Substitutions in a minibinder against a MarR-family regulator

The target is a DNA-binding transcriptional regulator of the MarR family from Actinomycetes, and the sequence below may be only one domain of it. The structures and binding outcomes described here are all computer predictions; none was measured.

Target: MAETDELVDALAQLSFAVVAALTEVAGRYDMSVVQVRLLGVLRDREPSMSTLGRHLGLDKSSVSGLVDRAQRRGLITRTPSPTDRRSSYVSMTDTGQALATRIAAEFATSIEALTEGLSPDERRLLTTLATRIVSADVH

The binder is a minibinder of 82 residues.

Starting binder: MERLFPSAKAFREGNELILILRSEDGELVFRFPVRSARDVFFAFLYIKKFFDRNDELAGSGEAYRELYKGFMNIYREVKREE

In silico complex, binder last:
């Protein structure tokens, strides 16, 4: 249907633009996009490795490798669970938090530029609609 | 693998999208059928997931920004032919 085709086209092109913006910001700090996403998840929580995998859409080996590389860079730390030594929790270091804050600000600037043509009402509506879409996928 | 791919480009040849990731030591070449603009988007999703799973191989910066702009340009080109 023509309306569905137009929506798919709009969303595909928006996703290209958003990923391009994030890739550029991440590159200023020698980071991959998924490394930036890792820090984003950790800004307000200290998840288990399994919970982190669900948030990132990654299997255990991929999550473990990603976390190991971030830890070697001094951005995060792992803490064994006191009740299960095979479980670990992940949190940001002060260095990681500072980097995440800088990246978030620069990415917000890029998104502001990308959406500059939208009125305040249009920006609010876009936020509402996108949030509704993403929240439906949780279940 | 510990190999970073600092160079990346995507271009169209006939009914295929060709993606080349290049490093000092070699290349990774991906070929995707392109019969509609949706195939370009599926190629983009495949590559994004590939890098999510292999972050140690992912480049970033200008070359990769140009890669994603390249996906957008190819998408638009194919869409106009529809």
């Amino acid at each position: 249907m023509a309306e569905t085709d137009e929506l798919v086209d709009a969303l595909a092109q928006l996703s290209f633009a958003v990923v391009a913006a994030l890739t550029e910001v991440a590159g200023r700090y020698d980071m991959s996009v998924v490394q930036v996403r890792l820090l984003g998840v950790l800004r307000d929580r200290e998840p288990s490795m399994s919970t982190l995998g669900r948030h990132l859409g990654l299997d255990k080996s991929s999550v473990s490798g990603l976390v190991d590389r971030a830890q070697r860079r001094g951005l995060i730390t792992r803490t064994p669970s006191p009740t299960d030594r095979r479980s670990s929790y992940v949190s940001m270091t002060d260095t990681g938090q500072a980097l995440a804050t800088r990246i978030a600000a620069e990415f917000a600037t890029s998104i502001e530029a990308l959406t500059e043509g939208l009125s305040p009402d249009e920006r609010r509506l876009l936020t509402t609609l996108a949030t509704r879409i993403v929240s439906a996928d949780v279940h | 693998m510990e190999r970073l791919f600092p160079s990346a480009k995507a271009f169209r040849e006939g009914n295929e999208l060709i993606l080349i990731l290049r490093s000092e030591d070699g290349e990774l070449v991906f070929r995707f059928p392109v019969r509609s603009a949706r195939d370009v988007f599926f190629a983009f999703l495949y590559i994004k997931k590939f890098f999510d799973r292999n972050d140690e191989l992912a480049g970033s910066g200008e070359a990769y920004r140009e890669l994603y702009k390249g996906f957008m340009n190819i998408y638009r080109e194919v869409k106009r032919e529809e």

The site on the target is mostly helical. One stretch offers a greasy surface, with A12, F16, V19 and A20 running toward T23, and acidic D5, D9 and E24 lie along the same face. Nearby are a loop containing D30, M31 and S32, and a region where V34 and L66 sit among basic R37 and R69. In the starting model, two binder helices covered much of this surface. Binder F41, F44, Y68, F71, M72 and Y75 packed against the helical face, while binder D52, D55 and E56 paired with the target's arginines. This design was the first template. Each candidate below was compared with the template of its moment, and replaced it only if predicted to bind better.

Candidate 1 changed one residue in binder helix 2. Think of Y75R as a predicted downgrade to binding, and a large one. Y75 had hydrogen-bonded to target D9 and packed on D9, A12, Q13 and F16. The arginine variant could not be placed with confidence, so its new contacts are unknown. A likely reason is that arginine lacks the aromatic ring that had filled this spot. The template was unchanged.

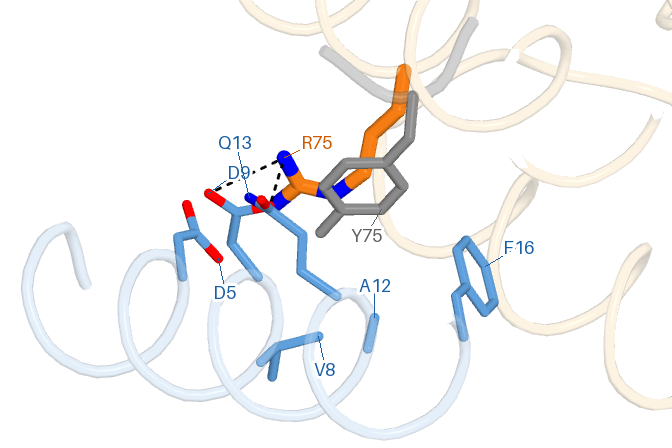
Close-up of Y75R, with the old side chain in gray, the new one in orange and target residues including D9, A12, Q13 and F16 in blue. Here and below, any dashes link polar atoms that lie close in one sampled model; the text follows the consensus of the predictions, so the two can differ.

Candidate 2 paired a helix 1 substitution with one in helix 2. Swapped into the template, D52R and R65H together were predicted to impair binding severely. D52 had formed a salt bridge with target R37 and packed on V34; R65 had paired with target E24. No reliable placement came out for the variant. Arginine at 52 probably set positive charge against positive R37, though the two effects cannot be separated. The starting design remained the template.

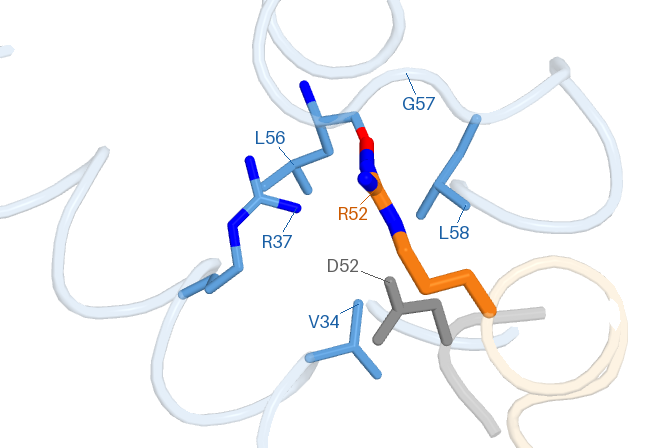
Close-up of D52R near target residues V34, R37, L56, G57 and L58.

Candidate 3 carried E56K and Y68L. The pair was unfavorable for binding by prediction, a plain loss. E56, in a binder loop, had packed on and salt-bridged target R69; K56 hardly made contact with it, plausibly because like charges repel. L68 kept Y68's packing on target V19, A20 and T23. Elsewhere, the R65 salt bridge with E24 and the R76 hydrogen bond to Q13 disappeared. The template stayed as it was.

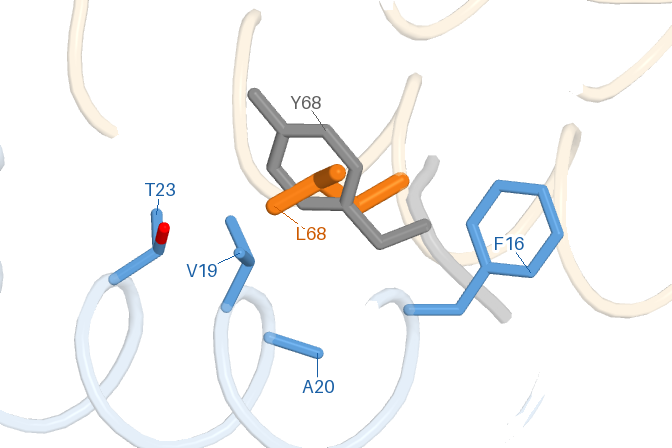
Close-up of Y68L beside target residues F16, V19, A20 and T23.

Candidate 4 combined A58I in strand 5 with G61A in helix 2. Think of the pair as a predicted upgrade to binding, and a plain one. A58 had made only slight contact with target S32, whereas I58 packed on D30 and M31. G61 had shared a backbone-to-backbone hydrogen bond with target T23; A61 gave that up but packed on E24 and R28. The larger side chains probably covered more of the target, although the salt bridge from binder R38 to D5 was lost. Both substitutions were carried forward into a new template.

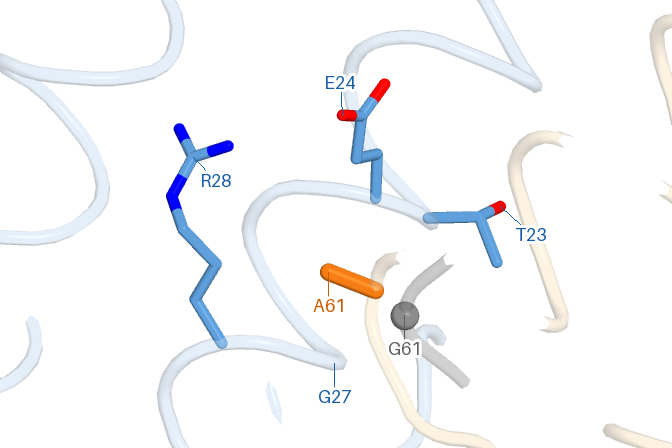
Close-up of G61A near target residues T23, E24, G27 and R28.

Candidate 5 made four substitutions: F44K, E56K, R65K and Y75H. Swapped into the new template, they were together predicted to impair binding severely. F44 had packed on target F16 and V19, E56 had paired with R69, R65 with E24, and Y75 had bonded to D9. The model gave no trustworthy position for the variant. One plausible problem was lysine's charge at 44, facing a greasy surface, but no single substitution can be blamed. Candidate 4 remained the template.

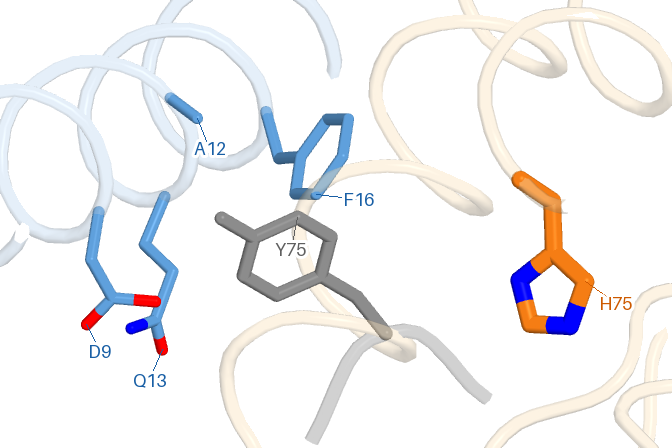
Close-up of Y75H, laid onto the earlier design's pose, with target residues D9, A12, Q13 and F16.

Candidate 6 carried K48L and I58A. Together they were unfavorable for binding by prediction, a plain loss. K48 had sat near target R37, positive beside positive; L48 removed that clash and packed on V19. At 58, however, alanine lost the isoleucine's packing on D30 and M31. That loss of greasy contact may have outweighed the gain at 48, though neither substitution was tried alone. I58 and K48 were kept.

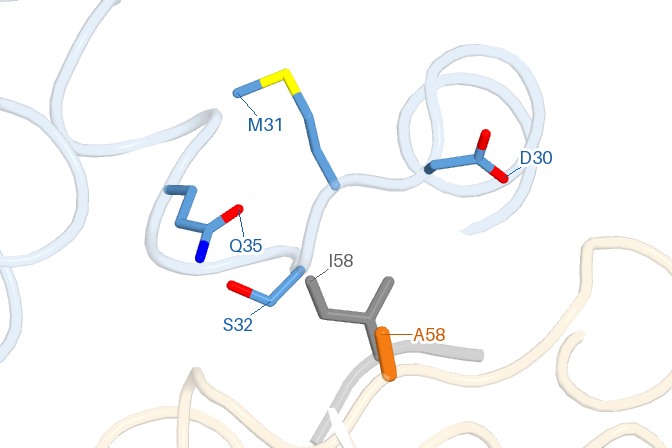
Close-up of I58A near target residues D30, M31, S32 and Q35.

Candidate 7 tested one loop position. Think of D55P as a predicted downgrade to binding, again a large one. D55 had packed on target V34 and L66, salt-bridged R69, and hydrogen-bonded to Q35 through both side chain and backbone. P55 still packed on V34, L66 and R69, but every polar link was gone. Proline has neither a carboxylate nor a backbone N-H, which probably explains the loss. The template kept D55.

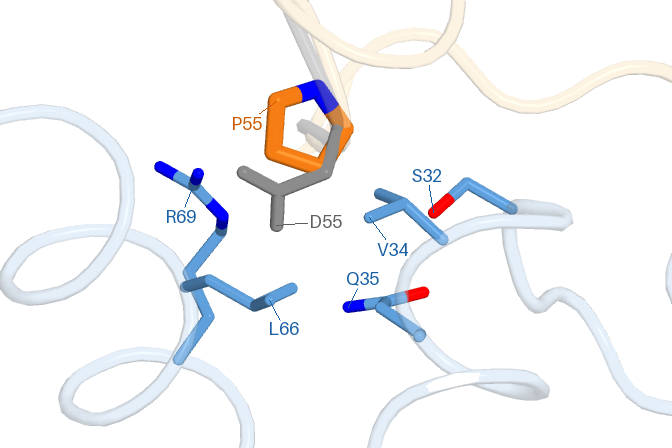
Close-up of D55P with target residues S32, V34, Q35, L66 and R69.

Candidate 8 carried F44I and E56R. Swapped into the template, the pair was predicted to impair binding severely. F44 had packed on target F16 and V19, and E56 had held R69 by charge and packing. The variant's pose was too uncertain to read contacts from. Arginine at 56 likely put two positive charges together, but the contribution of F44I is unresolved. Neither substitution was adopted.

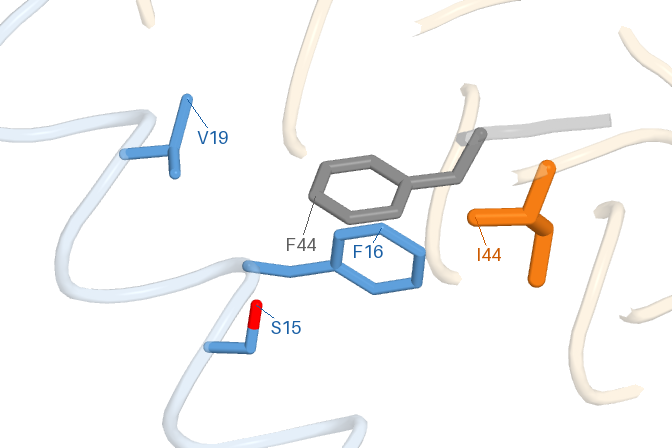
Close-up of F44I beside target residues S15, F16 and V19.

Candidate 9 changed a residue in strand 1. L4K was favorable for binding by prediction, a plain gain. L4 had made no lasting contact with the target, whereas K4 formed a salt bridge with D30. Opposite charges attract, and this was a lone substitution, so the new pairing is a reasonable explanation. K4 joined I58 and A61 in the template.

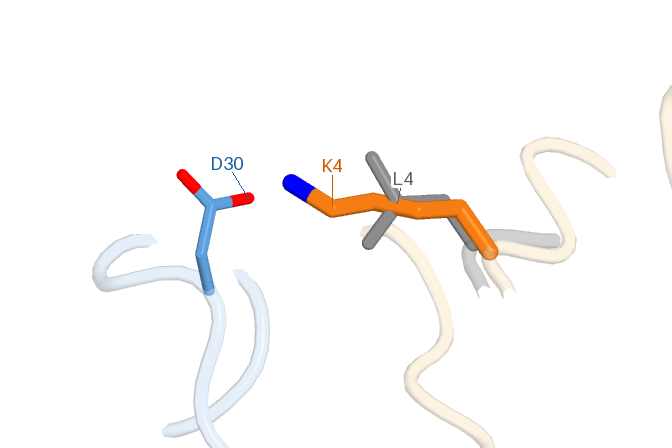
Close-up of L4K with target residue D30.

Candidate 10 combined D55A, I58V, R65E and Y68S. Think of the set as a predicted downgrade to binding, and a large one. A55 retained only faint contact where D55 had bonded to target Q35 and R69. E65 lost R65's hold on E24, probably because both are acidic. V58 still packed on D30 and M31, and S68 still packed on A20. The model does not apportion the loss among the four. The template was retained.

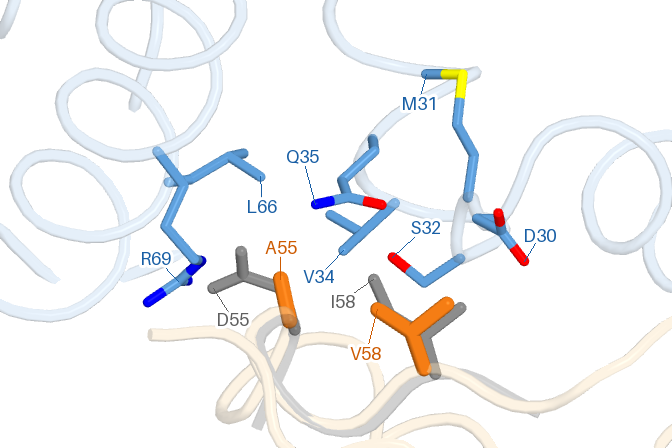
Close-up of D55A and I58V near target residues D30, M31, S32, V34, Q35, L66 and R69.

Candidate 11 carried D55H and Y68H. Swapped into the template, they were predicted to impair binding severely. D55 had salt-bridged target R69 and bonded to Q35, while Y68 had packed on A20. Where the histidines would sit could not be settled. Histidine lacks aspartate's negative charge, a likely handicap opposite R69, but the pair was not separated. D55 and Y68 stayed.

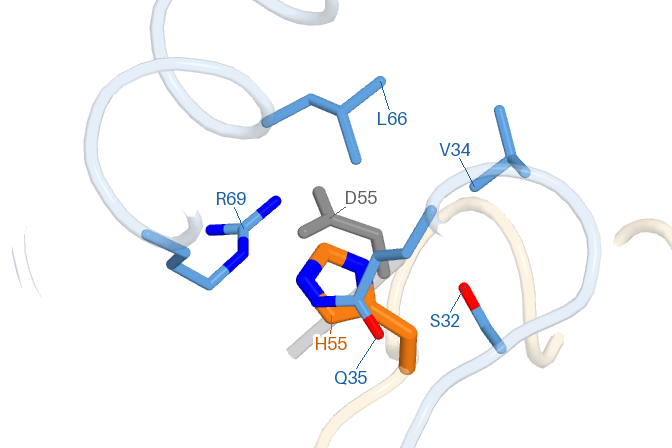
Close-up of D55H with target residues S32, V34, Q35, L66 and R69.

Candidate 12 tested strand 5 alone. G59L was unfavorable for binding by prediction, and strongly so. G59 had only grazed target G27, and L59 only grazed T23. Around it, D55 stopped packing on V34, Y64 on G27 and R65 on E24, though Y64 gained A20. The bulkier side chain may have disturbed its neighbors. The template kept G59.

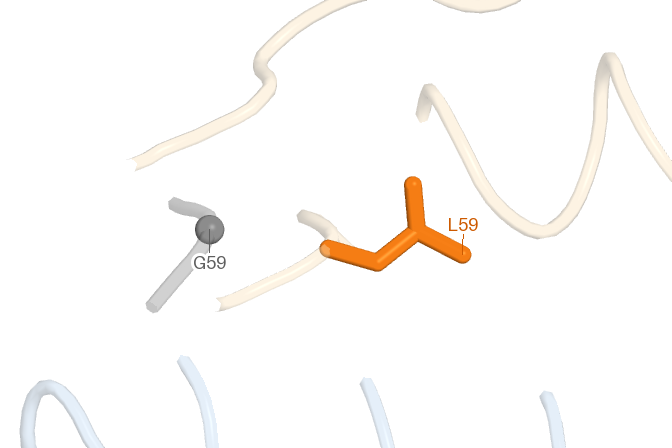
Close-up of G59L, with no target residue close enough to be drawn.

Candidate 13 made four substitutions: F41M, L57F, Y64F and M72T. Think of them together as a predicted downgrade to binding, a large one. M41 kept the packing on target A12 and F16, F64 kept T23 and G27, and F57 touched S32 as lightly as L57 had. T72 lost most of M72's packing on Q13 and F16, plausibly because threonine is smaller. The K4 salt bridge with D30 also vanished. No one substitution can be singled out, and none was carried forward.

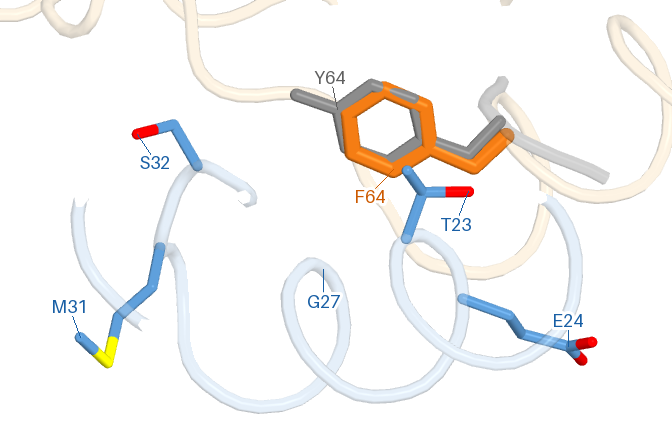
Close-up of Y64F near target residues T23, E24, G27, M31 and S32.

Candidate 14 carried K4Y, F41K, Y68I and Y75I. Swapped into the template, the set was predicted to impair binding severely. It replaced K4, which paired with target D30; F41, packed on A12 and F16; Y68, packed on A20; and Y75, bonded to D9. The resulting pose was not dependable. A charged lysine at 41 probably suited the greasy surface poorly, but the four effects are entangled. The template stood.

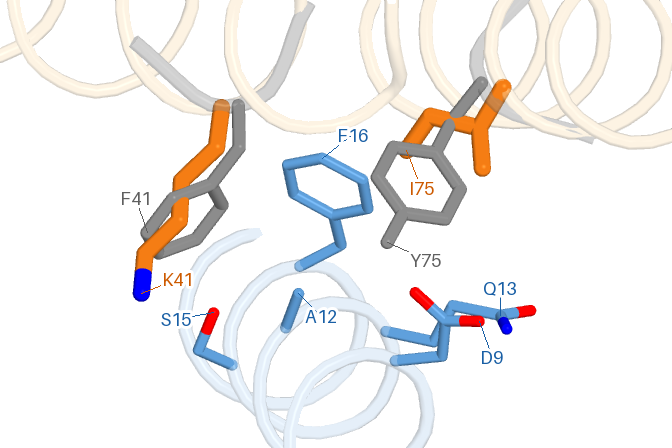
Close-up of Y75I and F41K, laid onto the earlier design's pose, with target residues D9, A12, Q13, S15 and F16.

Candidate 15 combined E2F, L57F, Y75L and K79R. The set was unfavorable for binding by prediction, and strongly so. L75 merely brushed target D9, losing Y75's hydrogen bond there and its packing on A12, Q13 and F16. Leucine has no hydroxyl or aromatic ring, which may account for part of this. R79 kept a salt bridge with D9 but not the one K79 had made with D5. F2 and F57 added little. All four original residues remained.

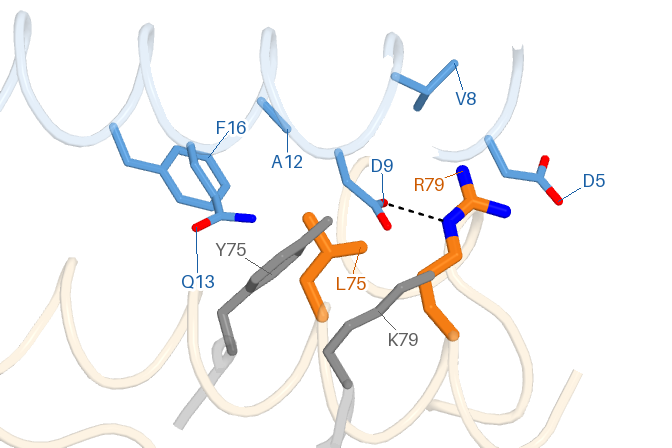
Close-up of Y75L and K79R with target residues including D5, D9, A12, Q13 and F16.

Candidate 16 carried K48S, D52F, A61Y and Y75W. Think of them together as a predicted downgrade to binding, and a large one. D52 had salt-bridged target R37, A61 had packed on E24, and Y75 had bonded to D9. The new arrangement could not be modelled with confidence. Tyrosine is far larger than alanine and may not have fitted at 61, but the combination hides each share. The template did not change.

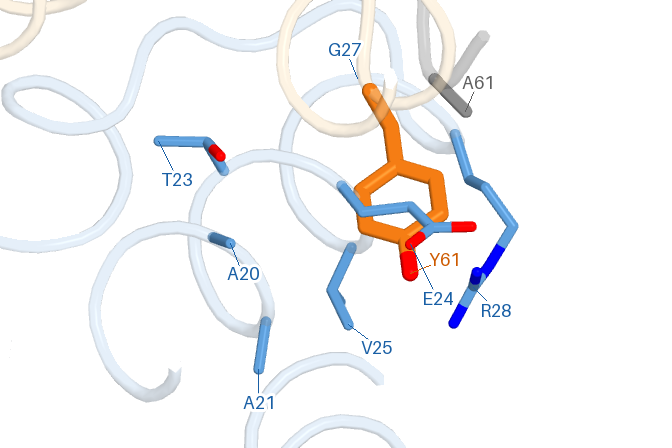
Close-up of A61Y, laid onto the earlier design's pose, with target residues including T23, E24, G27 and R28.

Candidate 17 made four substitutions: D52H, L57F, G59L and Y64A. Swapped into the template, they were together predicted to boost binding, a plain gain. H52 gave up D52's salt bridge with target R37, but hydrogen-bonded to R37 and to the backbone of L56, and packed on V34 and L58. L59 now packed on T23, and A64 packed on T23 and E24. The smaller residue at 64 may have made room for L59, which had fared badly alone. F57 still made only slight contact. All four were carried forward, their separate effects unknown.

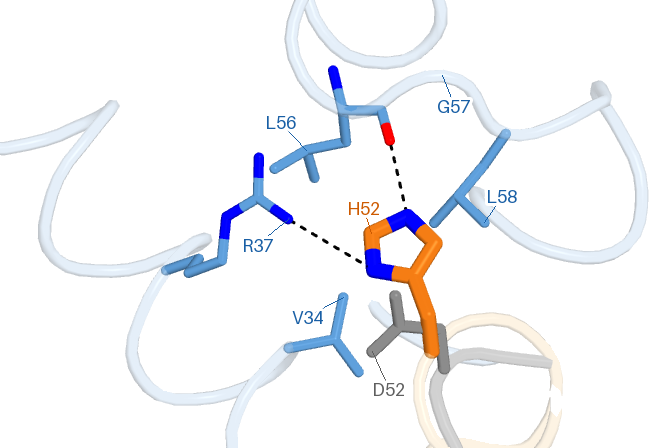
Close-up of D52H with target residues V34, R37, L56, G57 and L58.

Candidate 18 changed one helix 1 residue. F44Y was neutral for binding by prediction. Y44 kept F44's packing on target S15, F16 and V19 and added hydrogen bonds to the side chain and backbone of S15. Meanwhile, binder K79 lost its salt bridge with D5. The gain and loss may have roughly cancelled. With no predicted advantage, Y44 was not adopted.

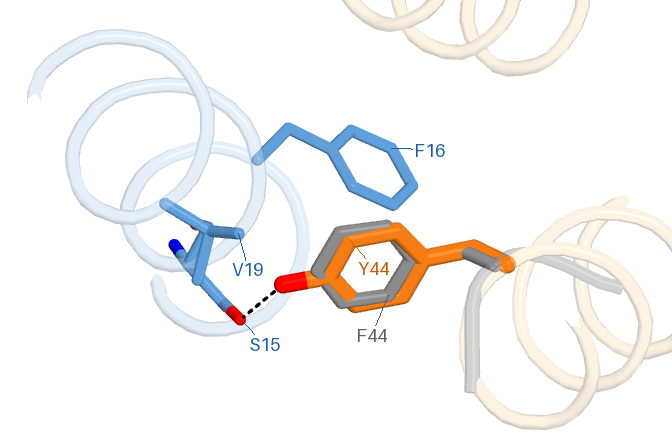
Close-up of F44Y beside target residues S15, F16 and V19.

Candidate 19 carried I58V and L59Y. Think of the pair as a predicted downgrade to binding, a large one. V58 still packed on target D30 and M31 but lost S32, perhaps because valine is smaller. Y59 still packed on T23, and D55 lost its backbone hydrogen bond to S32. These modest changes do not fully explain so large a drop. I58 and L59 were kept.

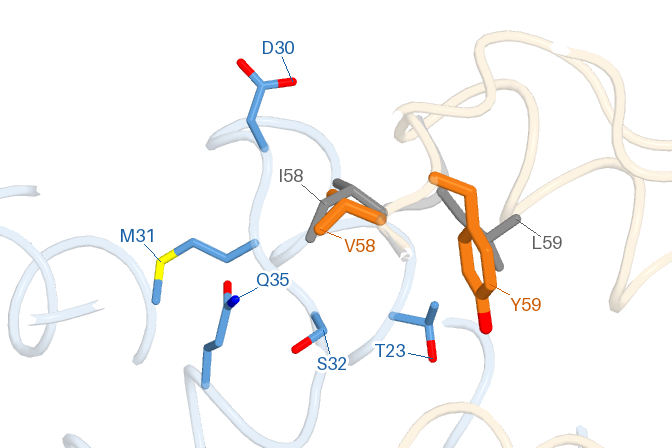
Close-up of I58V and L59Y near target residues T23, D30, M31, S32 and Q35.

The best design overall was candidate 17, predicted to bind far better than the starting binder. It differs from the start by L4K, D52H, L57F, A58I, G59L, G61A and Y64A.

Final binder: MERKFPSAKAFREGNELILILRSEDGELVFRFPVRSARDVFFAFLYIKKFFHRNDEFILSAEAARELYKGFMNIYREVKREE

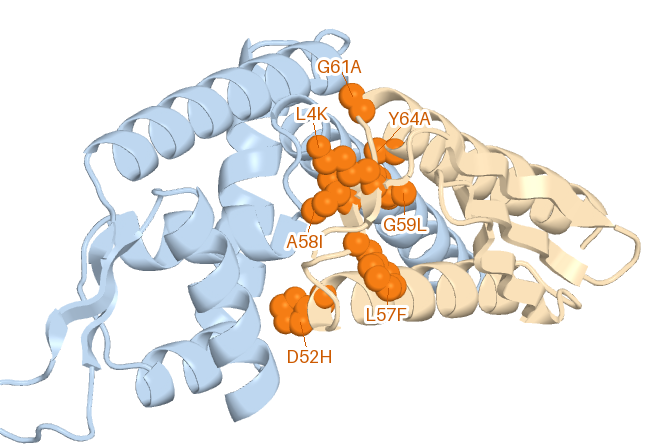
The whole final complex, with the target in pale blue, the binder in pale orange and the side chains that differ from the start as orange spheres.

What does this target want from a binder? On its greasy helical face, the predictions favor aromatic residues at binder 41, 44 and 75. Position 44 accepted tyrosine as readily as phenylalanine. Y75 is the clearest case: it packs on A12 and F16 while bonding to D9, and arginine alone was strongly unfavorable there. Keeping Y68 and M72 is also favored, though their replacements were tested only in combinations.

Near the target's arginines, D55 should stay acidic. It salt-bridges R69 and bonds to Q35, and proline alone cost much of the predicted binding. E56 also suits R69, and the candidates that put a positive charge there all fared worse, always with other changes. At 52, histidine appeared in the best design and arginine in a poor one, but neither was tested alone.

Opposite the target's acidic residues, positive side chains are favored: K4 for D30, supported by a single substitution, and, more tentatively, R65 for E24 and K79 for D5 and D9. Beside the D30 to S32 loop, isoleucine at 58 looks better than alanine or valine, again with doubt from accompanying changes.

Around T23 and E24, size must be judged in context. Small alanines at 61 and 64 accompany L59 in the best design, yet leucine at 59 was strongly unfavorable when Y64 was still present. The predictions therefore advise against bulk at one of these positions without considering its neighbors, against lysine or arginine facing R69, and against giving up the polar contacts of D55 or Y75.